Side-chain preferences of an antibody Fv designed against XisI

The target was the XisI protein from Bacteroidota, possibly a single domain of it: METVTEKTSRHQRIIVDYLKERSAIKHANLPDCENMLVADTENHHYQLLTTGWAPDRFIHSITFHLDIAPDGKIWIRANWTDTDIAQKLVERGVAKSDIVLGFYPDYMREESEYAVC

The starting binder was an antibody Fv: VH: DVQLQESGPSLVKPSQTLSLTCSVTGDSVTNIGISWIRKFPGNRLEYMGYVSKKGKTHYNPSLKSRISITRDTSKNQYYLDLNSVTTEDTATYYCANLLGEYWGQGTLVTVSA VL: DIVLTQSPATLSVTPGNSVSLSCRASQSVGQFLHWYQQKSHESPRLLIKFANMRESGIPSRFSGSGSGTDFTLSINSVETEDFGMYFCQQVLQKNQTFGGGTKLEIK

Predicted structure:
């Protein structure tokens, strides 16, 4: 049986690896933007930040925000990308019961195959 | 994969009750939340209401208690009853899971004397 | 009720060109807006959930953007199979509502 500490460490590695892979993606239409992983590994807050000049404006935005809760579950707090990150986490070995779609309205969150809380 | 299919009468007389069934099939699918949506002539969509996986219901206030959404989870069947219909209830009726991922093919119901 | 206003009502495009479809909400719905495609004689197909997330199996030429009251569905390099109706839906409230639709047709 996996302990909460072991689960948290495994989830952290998955999140960090995914966000690092995502940060390395260069978009041809955004050559002057950077993607940055911002990780608070002590309190378990993980963000991917995009910042820089696009052709017509300055961009400074958090594209993903994930937390790991004290019980080891991953909370998706924000996703401003075209990617369903919950599905990506499942592909990388996170159980659906360990993912909470934190940005869903309550009545919809209960309908997913992911955890409610 | 999840599959949804609506069934019921295609013609209903004014003042009667329109009753439809949504049958849900597929691997690993039991007890899901179901919405009913209708599409009027002219392509206007109206959300009618839902029953959640926990059996809670919500109805569009514009239907003014004419609507009832119920279920039989042992049969994976979900039911729409719309009372006191008029010709303005003529539409294609769809069931969908509450998240909008899976839709039935729709069934046209005409309300006519 | 939250009213969703889609514009234009009809959009004519030559295949290969790109288009943007607008959905405006009467009050903020945050990120809680879905986009559907409905072709003739078919059921609605979920394209974009929560303003920006592409549903599994949807081609990458479809993208969504916006938040609050102003939302856009973009289709890069329209293909012949893309012609049909497009609807937005707010899911912030249990009393969900749809936009009036945009018909995408061949020019």

Binder residues carry the prefix H: (heavy chain) or L: (light chain), target residues carry none, and numbering is sequential along each chain. All structures and binding effects described here were computed, not measured.

The site comprised a loop around W80 and D82 and a partly helical stretch from F103 to S112. The light chain covered the loop and F103 to P105, the heavy chain faced E110 and E111, and the chains met over Y107 and M108. Each variant was made from, and compared with, the best design so far, termed the incumbent.

The first variant combined H:L98->R and H:L99->Y in CDR-H3. Both leucines had touched M108 and E111, with H:L98 also reaching Y107 and H:L99 reaching S112. The pair was predicted to impair binding severely. The arginine formed a salt bridge with E111 but left Y107 and M108, while the tyrosine hydrogen-bonded to the backbone of M108 and S112. The new polar contacts apparently could not repay the lost hydrophobic packing, though neither swap could be blamed alone.

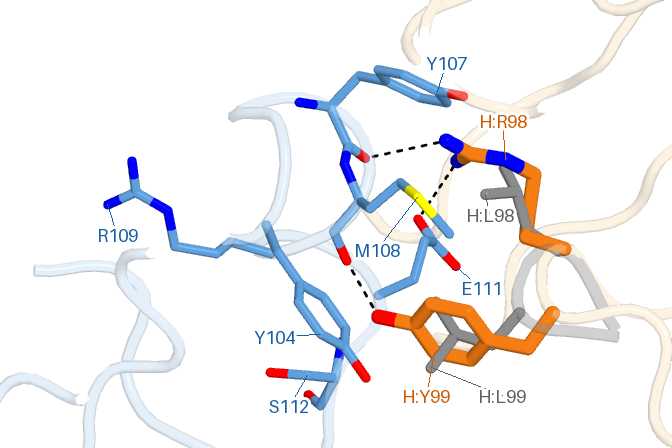
H:L98->R and H:L99->Y near Y107, M108, E111 and S112, with old side chains gray, new ones orange and target residues blue. Here and below, any dashes link polar atoms that lie close in one sampled model; the text goes by what most predictions agree on, which may be fewer bonds.

L:G30->I altered a CDR-L1 glycine that had made no lasting contact. The swap was computed to be favorable and was kept. The isoleucine lay against W80, and covering this indole probably outweighed the accompanying loss of the salt bridge from L:R54 to D82 and of the contact between L:S67 and W80.

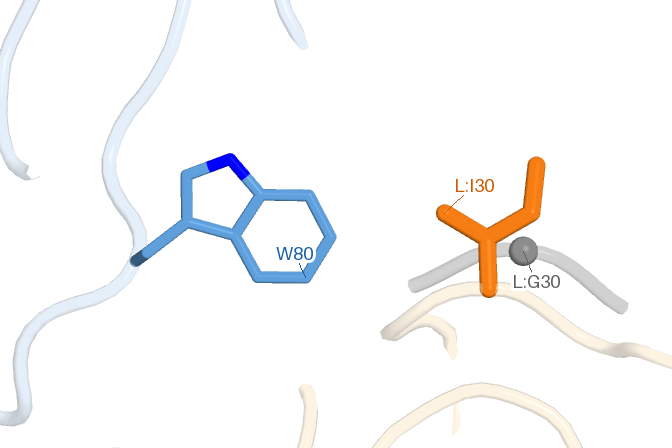
L:G30->I beside W80.

In CDR-L2, L:N52->T replaced an asparagine that had hydrogen-bonded to the W80 backbone and rested on D82. Binding was predicted to improve, and this variant became the incumbent. Threonine bonded to the backbone of both W80 and T81 and packed against W80, while L:R54 gained a main-chain hydrogen bond with D82. A short side chain offering both hydroxyl and methyl groups may have seated the two loops together more closely.

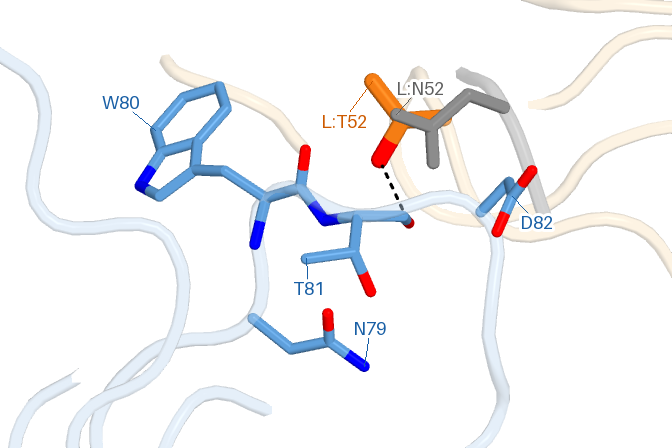
L:N52->T with N79, W80, T81 and D82.

H:L99->I was paired with L:L92->E. The heavy-chain leucine had contacted M108, E111 and S112, whereas L:L92, in CDR-L3, had only grazed P105 and Y107. The combination was computed to be unfavorable. Isoleucine lost M108, the glutamate remained peripheral, and a salt bridge from L:K49 to D84 disappeared. Either the altered branching or the added negative charge near an acidic site could have been responsible.

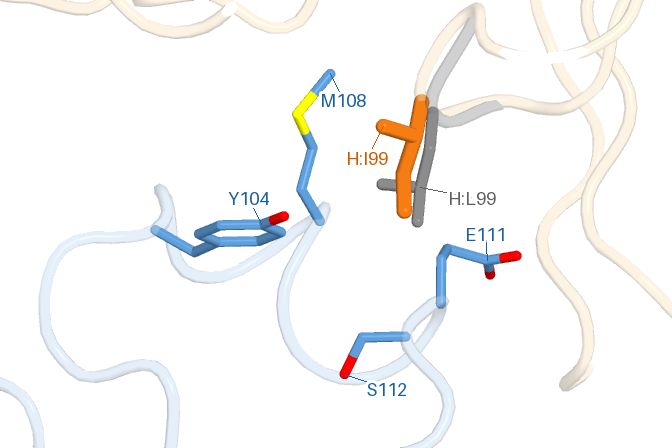
H:L99->I among Y104, M108, E111 and S112.

The next variant joined H:L98->I to the CDR-L2 swap L:M53->I. The leucine had lain against Y107, M108 and E111, and the methionine against N79, D84 and F103. Together the swaps were predicted to improve binding, and both were carried forward. L:I53 kept the same partners, H:I98 gave up M108, and L:R54 settled against D82. These contacts did not clearly explain the gain or show which swap supplied it.

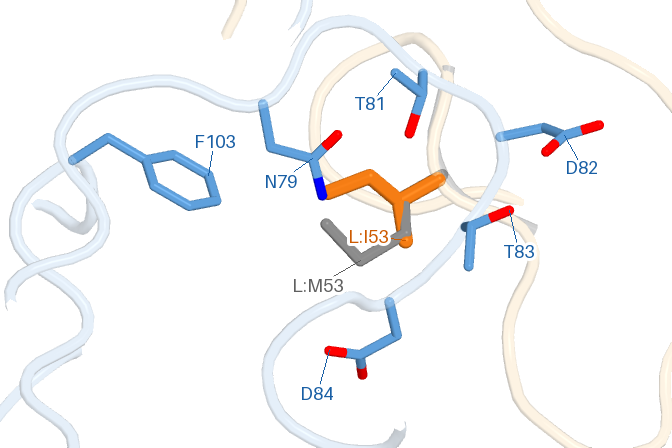
L:M53->I near N79, D84 and F103.

H:I32->Q, at a CDR-H1 position marginal to E111, was combined with L:F50->I, where the CDR-L2 ring had spanned F103, Y104, P105 and M108. Predicted binding was essentially unchanged, so the incumbent stayed. H:Q32 made no stable contact and L:I50 retained only Y104. Packing gained by L:I30 on W80 and by L:Q31 on F103 may have compensated.

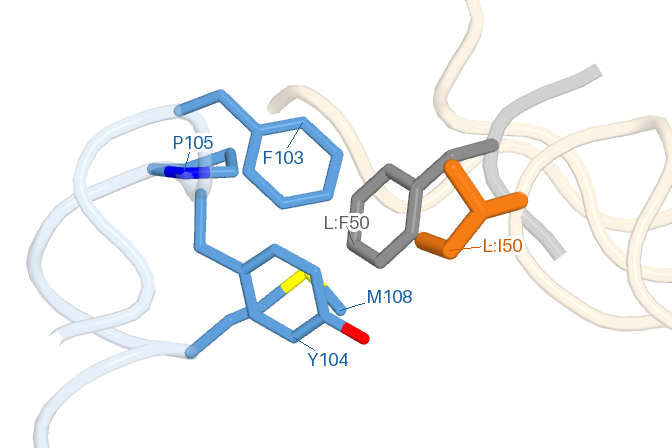
L:F50->I facing F103, Y104, P105 and M108.

H:S52->K lengthened a CDR-H2 residue that had scarcely reached E111. The swap was computed to be neutral and was not retained. Lysine contacted both glutamates and formed a salt bridge with E110, but H:K53 lost its own packing there, suggesting that one lysine had merely taken over from another.

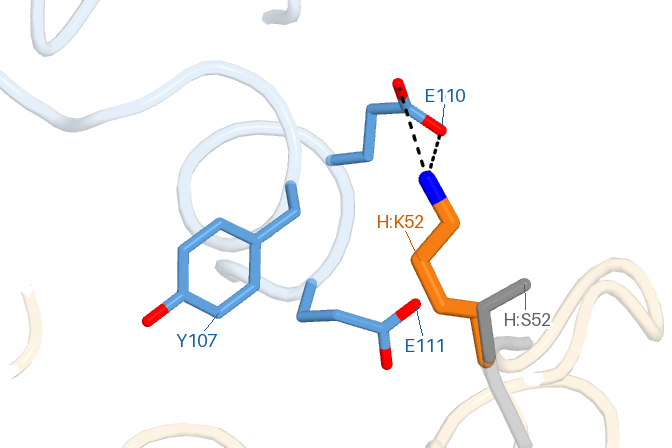
H:S52->K with Y107, E110 and E111.

L:F50->Y added a hydroxyl to the ring lying across F103, Y104, P105 and M108. This was predicted to impair binding. Tyrosine kept the other partners but lost P105, perhaps because accommodating a polar group in this largely nonpolar patch displaced the ring.

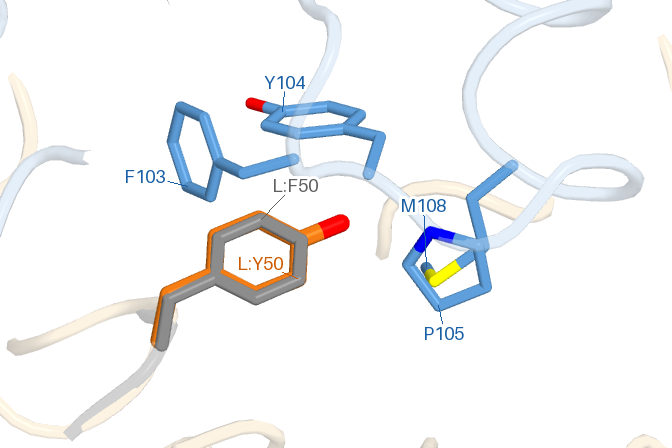
L:F50->Y against F103, Y104, P105 and M108.

H:K53->R exchanged a CDR-H2 lysine that had run alongside E110 and E111 and hydrogen-bonded to the E110 backbone. The computed effect was negligible, and lysine remained. Arginine added a bond to the S112 backbone but no longer packed against E110, plausibly an even trade.

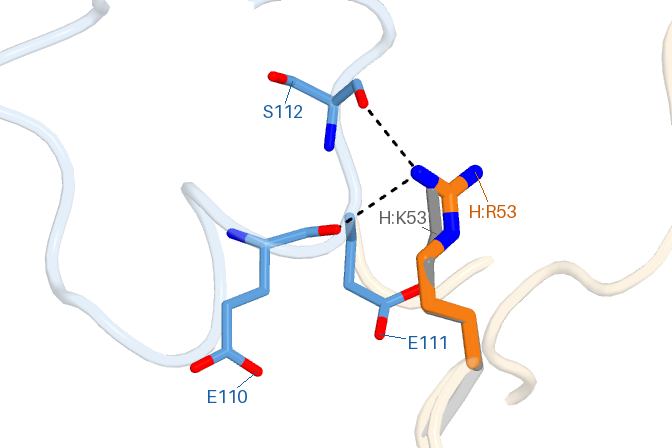
H:K53->R beside E110, E111 and S112.

H:K54->G in CDR-H2 and L:H34->K in CDR-L1 changed residues at the fringes of E110 and M108, respectively. The variant was computed to be unfavorable. Glycine made no steady contact, the new lysine still only brushed M108, and L:F50 lost its hold on that methionine. A charge beside the hydrophobic patch may have been costly, as may a more flexible heavy-chain loop.

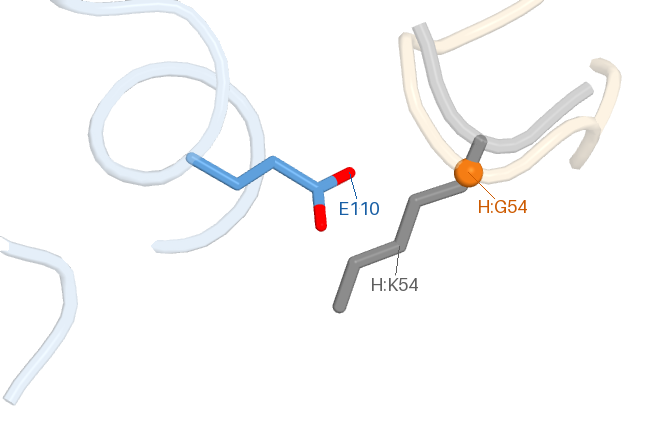
H:K54->G near E110.

H:L99->F was tested with the CDR-L3 swap L:Q93->E. The leucine had sat against M108, E111 and S112, and the glutamine had lightly touched Y107. The prediction was for impaired binding. Phenylalanine additionally reached Y104 and L:E93 made a backbone hydrogen bond to Y107, but packing was lost between H:I98 and Y107 and between H:K53 and E110. The larger ring may have pushed its neighbors out of position.

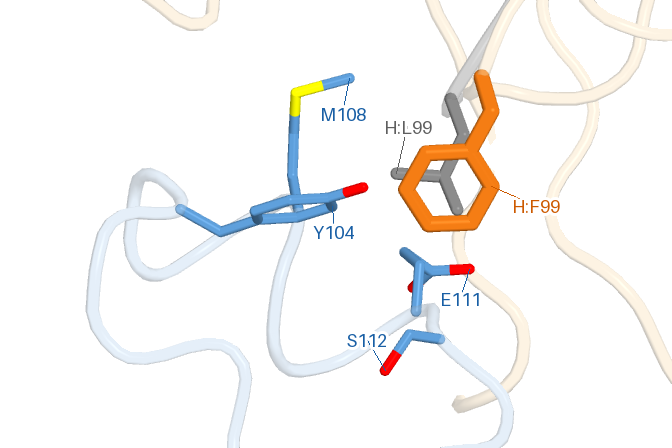
H:L99->F among Y104, M108, E111 and S112.

H:L99->Y alone replaced the same leucine at M108, E111 and S112. It too was computed to be unfavorable. Tyrosine reached Y104 and bonded to the backbone of M108 and S112, yet H:I98 and H:K53 lost the same packing as with phenylalanine. The recurrence suggested that an aromatic ring was too bulky here, whatever contacts it made itself.

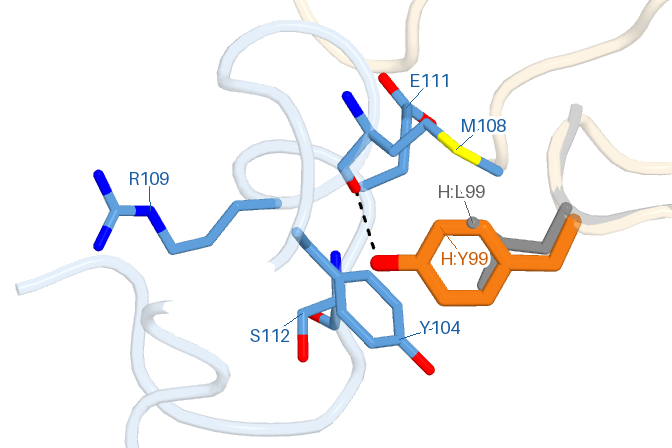
H:L99->Y with Y104, M108, E111 and S112.

H:K54->A shortened the lysine at the edge of E110. Predicted binding hardly moved, and the incumbent stood. Alanine had no stable partner, implying that the lysine was dispensable and that the earlier penalty had come from glycine itself, from L:H34->K, or from both.

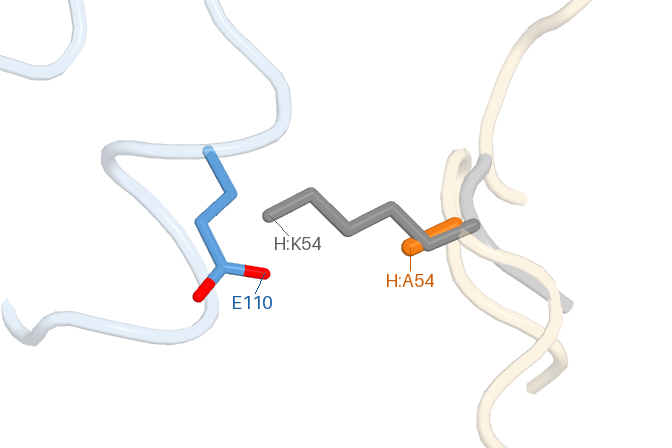
H:K54->A near E110.

L:Q93->E was then made by itself, at the glutamine that had skimmed Y107. It was computed to be neutral and was set aside. The backbone hydrogen bond to Y107 reappeared without evident benefit, which pointed to H:L99->F as the likely liability in the earlier pairing.

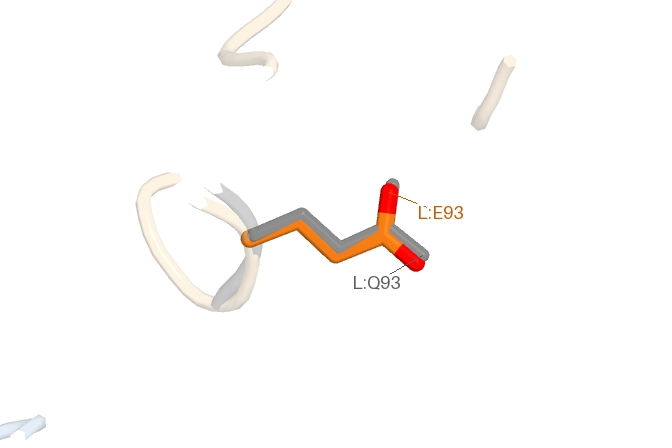
L:Q93->E, with no target residue close enough to be drawn.

H:I98->L and L:T52->N restored two starting residues. The isoleucine had contacted Y107 and E111, and the threonine W80 and the T81 backbone. Reverting them was predicted to impair binding. Leucine regained M108 and asparagine bonded to the backbone of N79 and T81, while L:Q31 lost its own bond to N79. This agreed with the earlier preference for threonine but left the contribution of H:I98 unresolved.

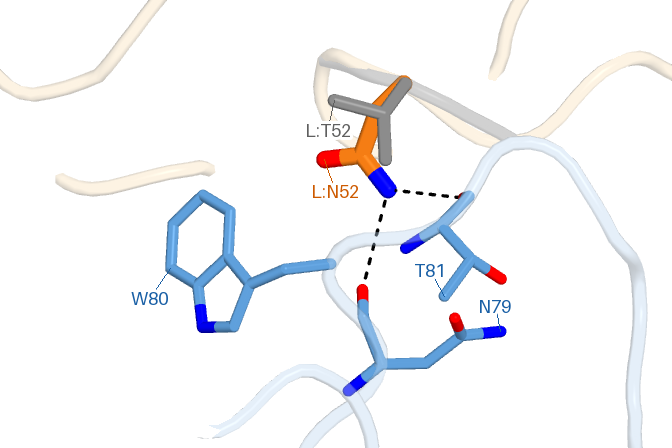
L:T52->N beside N79, W80 and T81.

L:Q93->S put a smaller polar residue in place of the glutamine bordering Y107. No appreciable change in binding was predicted, and the incumbent was retained. Serine was just as peripheral, consistent with a side chain that contributed little.

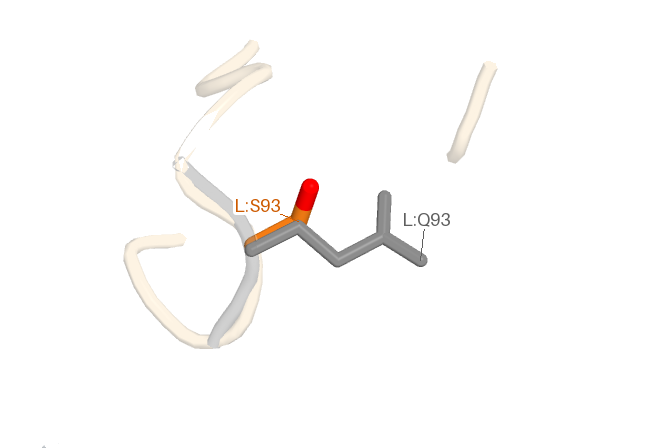
L:Q93->S, with no target residue near enough to appear.

The best design overall carried L:G30->I, L:N52->T, L:M53->I and H:L98->I, and was predicted to bind far better than the starting Fv: VH: DVQLQESGPSLVKPSQTLSLTCSVTGDSVTNIGISWIRKFPGNRLEYMGYVSKKGKTHYNPSLKSRISITRDTSKNQYYLDLNSVTTEDTATYYCANILGEYWGQGTLVTVSA VL: DIVLTQSPATLSVTPGNSVSLSCRASQSVIQFLHWYQQKSHESPRLLIKFATIRESGIPSRFSGSGSGTDFTLSINSVETEDFGMYFCQQVLQKNQTFGGGTKLEIK

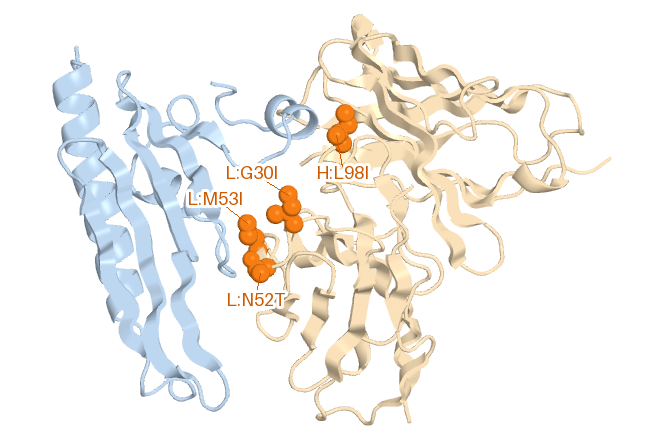
The final complex, with the target pale blue, the binder pale orange and side chains that differ from the start as orange spheres.

At the W80 loop, the predictions favored compact, branched side chains. The clearest support was for L:T52, which combined packing on W80 with a hydrogen bond to the target backbone, and for L:I30, although its contact with W80 did not persist in the final model. L:Q31 and L:I53 also lined this loop, while L:R54 and L:K49 paired with the acidic D82 and D84.

Along F103 to S112, the modelled interface rested on nonpolar packing by L:F50, H:I98 and H:L99. Around them, H:Y50 and CDR-L3 held Y107, and H:G33 and H:K53 hydrogen-bonded to the acidic end of the helix, where arginine served about as well as lysine. The predictions favored keeping leucine at H:99 and a nonpolar side chain at L:50. They argued against aromatic rings at H:99, tyrosine at L:50 and, less certainly because the swaps were paired, new charges at H:98, L:34 and L:92. H:54 and L:93 tolerated modest changes, and additional salt bridges or hydrogen bonds brought no predicted advantage on the helical side when existing packing was given up for them.